# Nanobody mutations at the surface of a SiaC family protein

The nanobody covered a surface of loops and helices on its target, a SiaC family regulatory phosphoprotein domain-containing protein from Persicobacteraceae. That surface included a largely polar loop, an acidic stretch and a hydrophobic pocket between helices. All structures and binding outcomes here were computed predictions, not experimental measurements.

Target sequence: MNDFYLKATAKTPEVRFESESGNFLFEGRSILENSVDFYKPLNEWLDSFLEVPTPKIHMDVKFEYFNTSSSKCLVEILRKLEKAHMSGKTKVHVDWYYEEEDEDMLDSGEDFRQIVNFPVQLCMMDDNY

Starting nanobody: QVQLVESGGGLVQAGGSLRLSCAASRSSIRIQVMGWYRQAPGKQRELVADIARKGYTSYADSVKGRFTIARDNAKNTAYLQMNSLKPEDTAVYYCNAKRSVFSIDGLWGQGTQVTVSS

Co-folded model of the target and the binder:
């Protein structure tokens, strides 16, 4: 199956989910007032991918900000990954990135880690990252 | 224990304005997102507007252009200016404050009735 790729905009993140490697990326901002339509094609792609996933999935999450509408959509994606992980079909690992002084994004990463049953590492970015 | 103190509701004629206020009882706590949800009888609670500490805002389509949310980070206080009110804006408005957008429960205010008469 093909990779899923969306280019970043001012209000939507870059999304890159690679079907052969299992390397997934979110990067940028997710601030649409209604995020359902934006995330719907990703959810459909993910449903197909998770029928026969890669042995491992590694997701990098590099948000500057994501809003409440986006958080609901992201939880739906995370629950699909969690189901696949818990079933043994794949092993999911997430690196959650936050800038050094961004306490809000660190807090979001800590909450994210508490709501899923797969490993999440909180990764501080420095000026060169 | 942190509480949200709400004010500003009431009865107003269609086309009128109200301003809601919501203050956290402690200004030192870290709140990433503040905003309002509303619930009319027989309907689900829906997001009206929220605002992040960084200034990002979201609005429901039904209120965009009529409502404006603002925030004073030093006071942990949010304000919702509601202009051009319509009878369909009638609801209980609940302030919500979350440490992060993933926070499931967050803090909820007691709710403020807004009634818009024709």
């Amino acid at each position: 199956m093909n990779d899923f790729y969306l280019k970043a905009t001012a209000k939507t993140p870059e999304v890159r989910f690679e079907s052969e490697s299992g390397n997934f990326l979110f990067e940028g901002r997710s601030i649409l007032e209604n995020s359902v339509d934006f995330y719907k094609p990703l959810n459909e792609w993910l449903d197909s991918f998770l029928e026969v996933p890669t042995p491992k999935i590694h997701m990098d999450v590099k948000f500057e900000y994501f809003n409440t509408s986006s958080s609901k959509c992201l939880v739906e994606i995370l629950r699909k990954l969690e189901k696949a992980h818990m079933s043994g079909k794949t092993k999911v690992h997430v690196d959650w990135y936050y800038e050094e002084e961004d306490e809000d994004m660190l807090d979001s990463g800590e909450d994210f880690r508490q709501i899923v049953n797969f490993p999440v590492q909180l990764c501080m970015m420095d000026d060169n990252y | 224990q942190v509480q949200l103190v709400e004010s500003g509701g009431g009865l107003v004629q269609a086309g009128g304005s109200l301003r809601l206020s919501c203050a956290a009882s402690r200004s030192s706590i870290r709140i990433q997102v503040m905003g309002w949800y509303r619930q009319a009888p027989g309907k689900q609670r829906e997001l009206v507007a929220d605002i992040a500490r960084k200034g990002y805002t979201s609005y429901a389509d039904s209120v965009k252009g009529r409502f404006t949310i603002a925030r004073d980070n030093a006071k942990n206080t949010a304000y919702l200016q509601m202009n051009s009110l319509k009878p369909e804006d009638t609801a209980v408005y609940y302030c919500n404050a979350k440490r992060s957008v993933f926070s499931i429960d967050g803090l909820w205010g007691q709710g403020t009735q807004v009634t818009v008469s024709s």

Numbering is sequential along each chain and follows no antibody scheme. Each step mutated the parent, meaning the best nanobody up to that point.

## CDR1 and CDR3 at the polar loop and pocket

Step 1, Q32N+V101Q, improved predicted binding and became the parent. Binder V101 had rested against target F66, N67 and S71. Glutamine kept those neighbours and added hydrogen bonds to target Y65, T68 and the F66 backbone. The shorter binder N32 stayed against target D104 but lost the hydrogen bonds of Q32. An amide at 101 plausibly suited the polar loop, though neither mutation was tried alone.

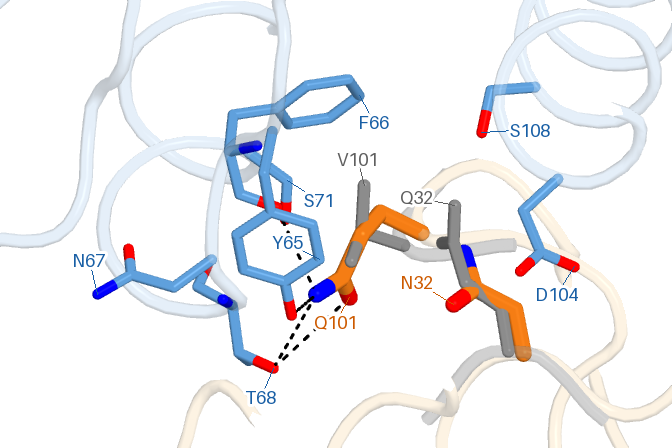
Q32N+V101Q near target Y65, F66, T68 and D104, with old side chains gray, new ones orange and target residues blue. The close-ups each come from a single predicted structure, whose polar contacts are dashed; some don't hold up in repeat predictions, and the text doesn't count them.

Step 2 introduced R99W+F102L, and predicted binding was reduced. Binder R99 had formed salt bridges with target D107, E110 and D111, whereas tryptophan found no lasting contact. Binder F102 had reached into the pocket, meeting target F66, V75, L78 and W96 among others, but leucine met only target D111 and F112. Either loss could have mattered.

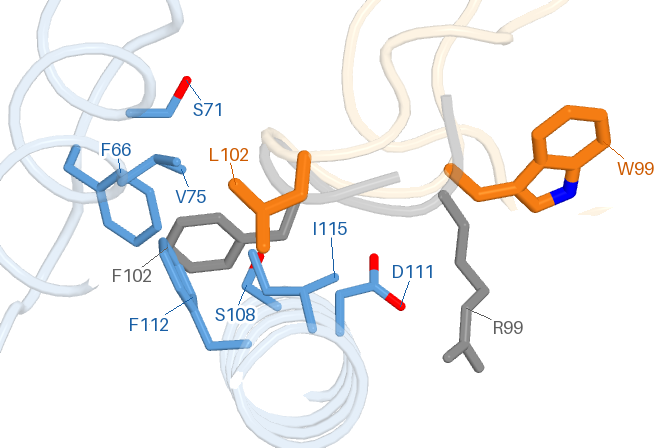
R99W+F102L with target F66, V75, D111 and F112.

With N32S+F102L in step 3, predicted binding was essentially unchanged, and the parent stayed. Serine still lay against target D104, while leucine touched target F66, S71 and F112. The thinner pocket contacts did not explain the outcome, which suggested that leucine was tolerable and that R99W had contributed to the previous reduction.

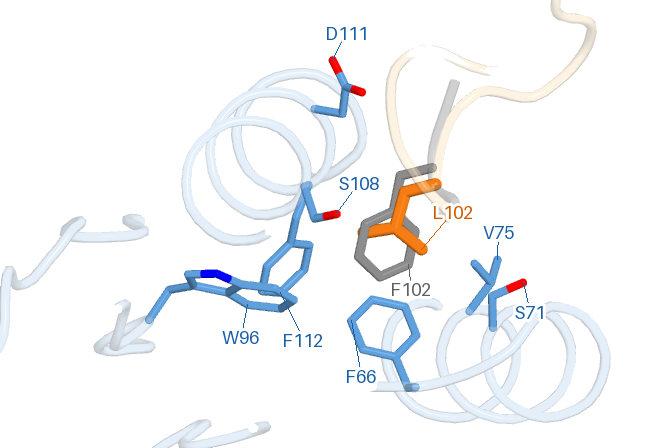
F102L among target F66, S71, W96 and F112.

## CDR2 and CDR1 along the polar loop

Step 4, S58V, reduced predicted binding. The binder's serine had touched target E33, and valine touched target N67 instead. A branched hydrocarbon unable to form hydrogen bonds may have been a poor match for these polar surroundings.

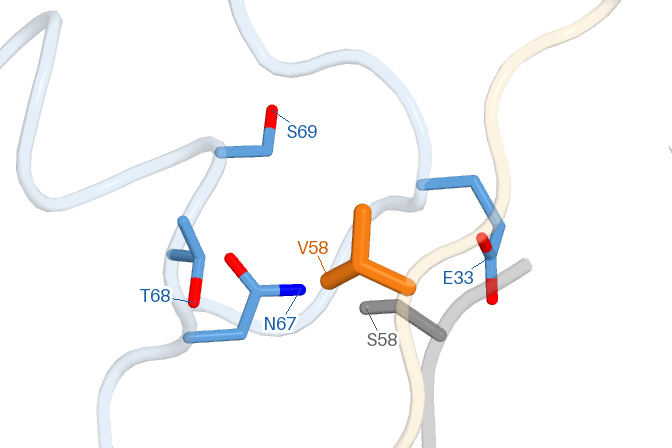
S58V beside target E33, N67, T68 and S69.

Step 5, S58E, improved predicted binding and was carried forward. Glutamate also traded target E33 for N67, but it added hydrogen bonds to the target's S69 side chain and the backbone of T68 and S69. These residues begin a helix, where exposed backbone NH groups often welcome a carboxylate, a likely reason for the gain.

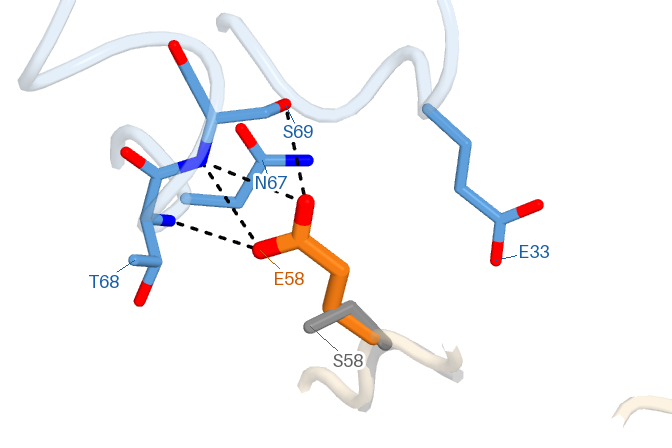
S58E beside target E33, N67, T68 and S69.

In step 6, N32V+V33Q left predicted binding about unchanged and was not kept. Valine preserved the contact with target D104. Binder V33 had only grazed target Y65, and glutamine hydrogen-bonded to both Y65 and T68. Meanwhile, binder R99 lost its salt bridge to target D107, so gains and losses may have cancelled.

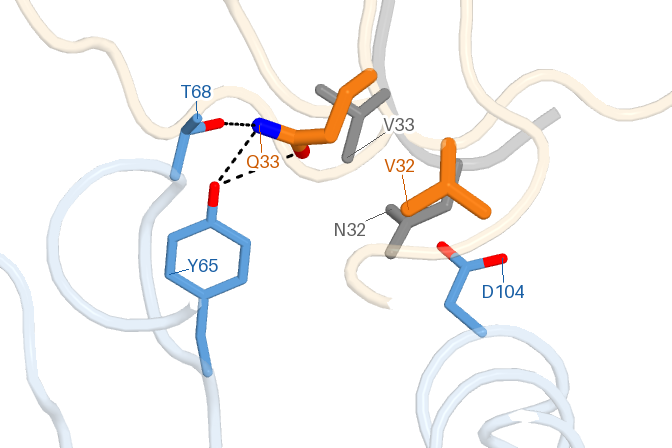
N32V+V33Q with target Y65, T68 and D104.

After D50Q in step 7, predicted binding was reduced. Both side chains hydrogen-bonded to target T68, so the contacts offered no clear explanation.

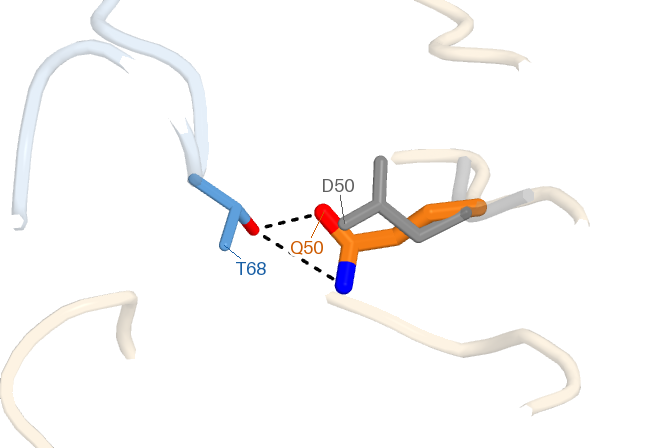
D50Q next to target T68.

## CDR3 and the hydrophobic pocket

Step 8 combined F102W+G106A and improved predicted binding, giving a new parent. Tryptophan retained the phenylalanine's pocket contacts and added hydrogen bonding to the side chain and backbone of target S108. Nearby, binder I104 settled against target D111 as binder S103 lost its hydrogen bond there. A larger ring with a polar NH probably suited the pocket. Binder position 106 made no stable target contact before or after, but alanine could have helped by stiffening the loop.

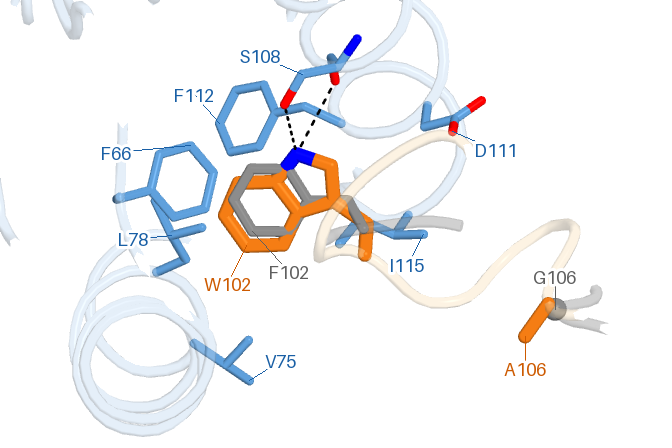
F102W+G106A with target F66, V75, L78, S108 and F112.

## Contacts across the three CDRs

Step 9, N32M+A52S, greatly reduced predicted binding. In the parent, binder N32 lay against target D104 and binder A52 against target Y65. The variant could not be placed reliably on the target, so no new contacts could explain the loss.

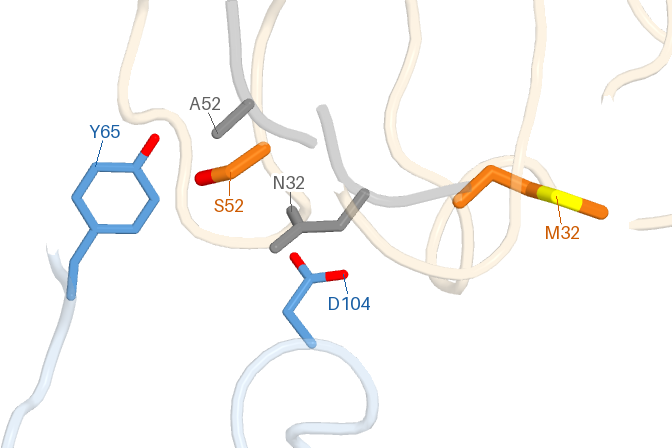
N32M+A52S with target Y65 and D104.

D50N+E58W followed in step 10, and predicted binding was again sharply reduced. The modelled complex was too uncertain to interpret. The mutations removed two binder carboxylates that had hydrogen-bonded around target T68 and S69, which was a possible cause, as was the bulk of tryptophan.

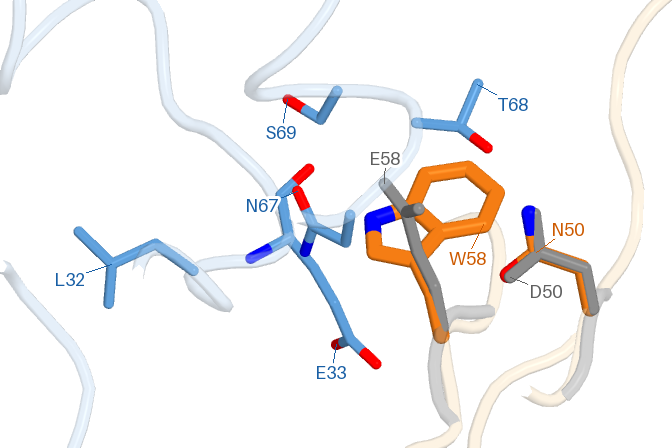
D50N+E58W laid onto the parent's pose, near target E33, N67, T68 and S69.

In step 11, R30G+V33W strongly reduced predicted binding. Glycine gave up the arginine's salt bridges to target E103 and D107. Tryptophan gained contacts with target Y65 and N67, but binder K54 and Y56 lost their respective contacts with target E64 and R29. Lost charge pairing, a disturbed CDR2 or both may have been responsible.

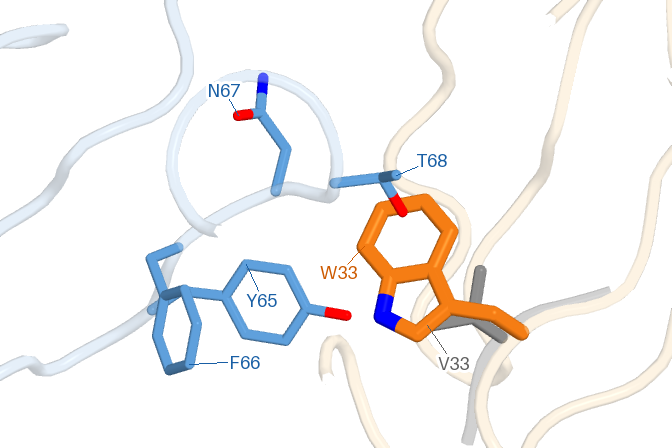
V33W beside target Y65, F66, N67 and T68.

Step 12 made E58N+I104P, with a large reduction in predicted binding. Asparagine, shorter and neutral, lost the glutamate's hydrogen bonds to the target's T68 and S69 backbone. Binder I104 had leaned on target D111, Q114 and I115, while proline only brushed the first two. The two effects could not be separated.

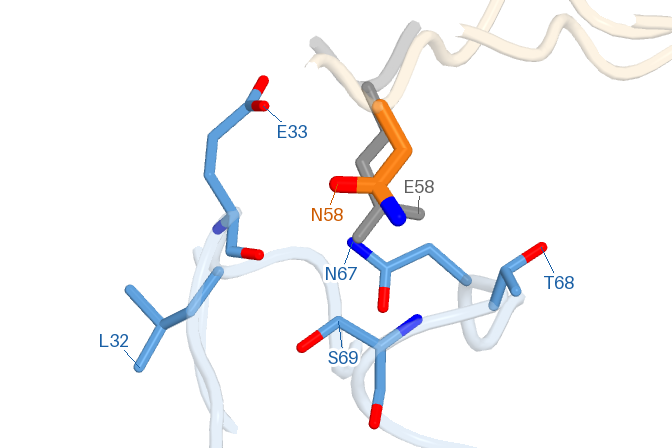
E58N near target L32, E33, N67, T68 and S69.

## The pocket and the acidic stretch

W102K, in step 13, reduced predicted binding. Lysine still reached target V75, F112 and I115, but lost the rest of the pocket and the hydrogen bonds to target S108. A flexible, charged chain was presumably a poor substitute for a ring in this hydrophobic space.

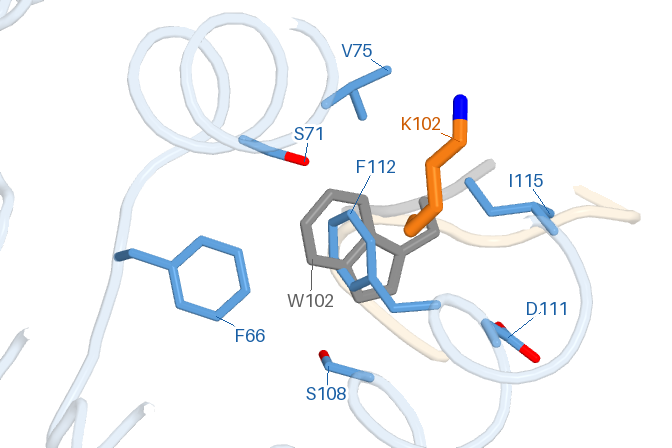
W102K among target F66, V75, S108, F112 and I115.

With R30Y in step 14, predicted binding was greatly reduced. Tyrosine touched target E103 and hydrogen-bonded to target D104, but the salt bridges to E103 and D107 disappeared, as did the one from binder R53 to target D104. Together with step 11, this suggested that positive charge mattered more here than contact alone.

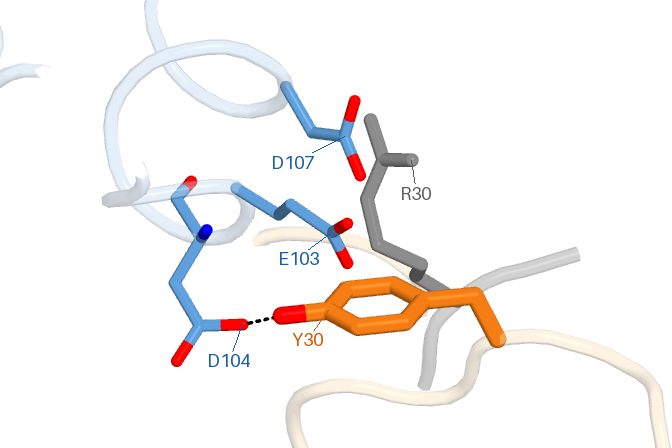
R30Y with target E103, D104 and D107.

## CDR2 and the neighbouring framework

Step 15, E58A+K98T, sharply reduced predicted binding. Alanine touched target E33 but could not replace the hydrogen bonds at the start of the helix. Binder K98 had only skimmed target T68, and threonine made no persistent contact. Binder framework residue L47 also lost touch with T68. Removing the glutamate seemed the likelier cause, although K98T was not tested separately.

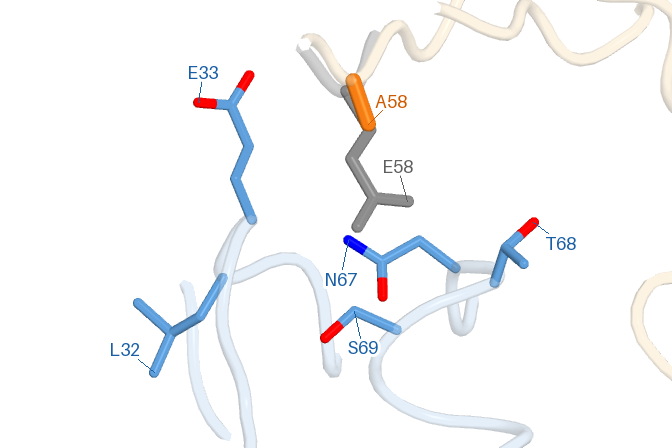
E58A near target E33, N67, T68 and S69.

Step 16 brought Y56G+Y59R, and predicted binding was much reduced. Binder Y56 had covered target R29, I31 and Y65 and hydrogen-bonded to target E64, whereas glycine scarcely reached Y65. Binder position 59 also lost its backbone hydrogen bond to target E33. Both mutations may have loosened this edge of the interface.

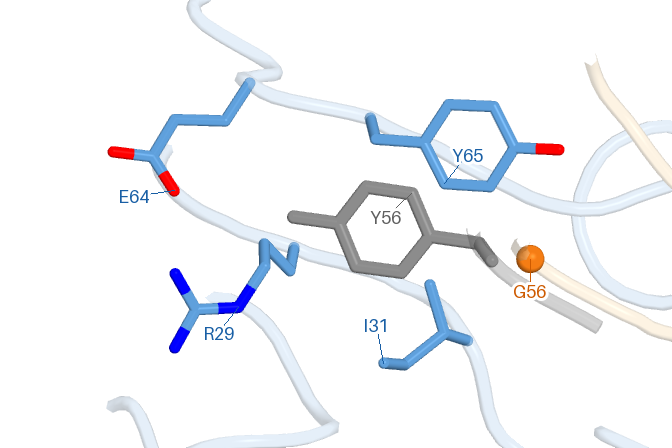
Y56G with target R29, I31, E64 and Y65.

## The whole interface

The best design came from step 8 and carried Q32N+S58E+V101Q+F102W+G106A. Its predicted binding was greatly improved over the start, and its interface was modelled with confidence.

Final nanobody: QVQLVESGGGLVQAGGSLRLSCAASRSSIRINVMGWYRQAPGKQRELVADIARKGYTEYADSVKGRFTIARDNAKNTAYLQMNSLKPEDTAVYYCNAKRSQWSIDALWGQGTQVTVSS

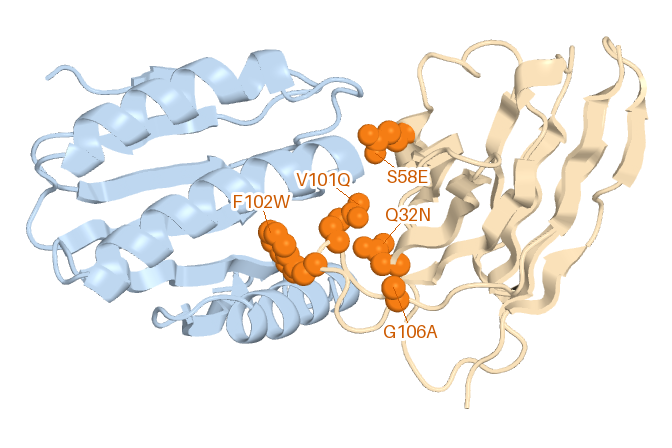
The final complex, with the target pale blue, the binder pale orange and side chains that differ from the start as orange spheres.

The predictions favored a binder with glutamate at 58 to meet the backbone of target T68 and S69, arginine at 30 to pair with target E103 and D107, and a hydrophobic residue at 102 in the pocket. Tryptophan at 102 and glutamine at 101, which bonded to the polar loop, both belonged to improved designs, though each arrived with a second mutation. The predictions also favored keeping binder D50 and, on evidence from paired mutations only, Y56, R99 and I104.

The binder changes to avoid, by the same predictions, were lysine in the pocket, neutral replacements for R30 or E58, and glutamine at 50. Extra hydrogen bonds from binder positions 30 or 33 brought no predicted gain in variants that also lost existing contacts.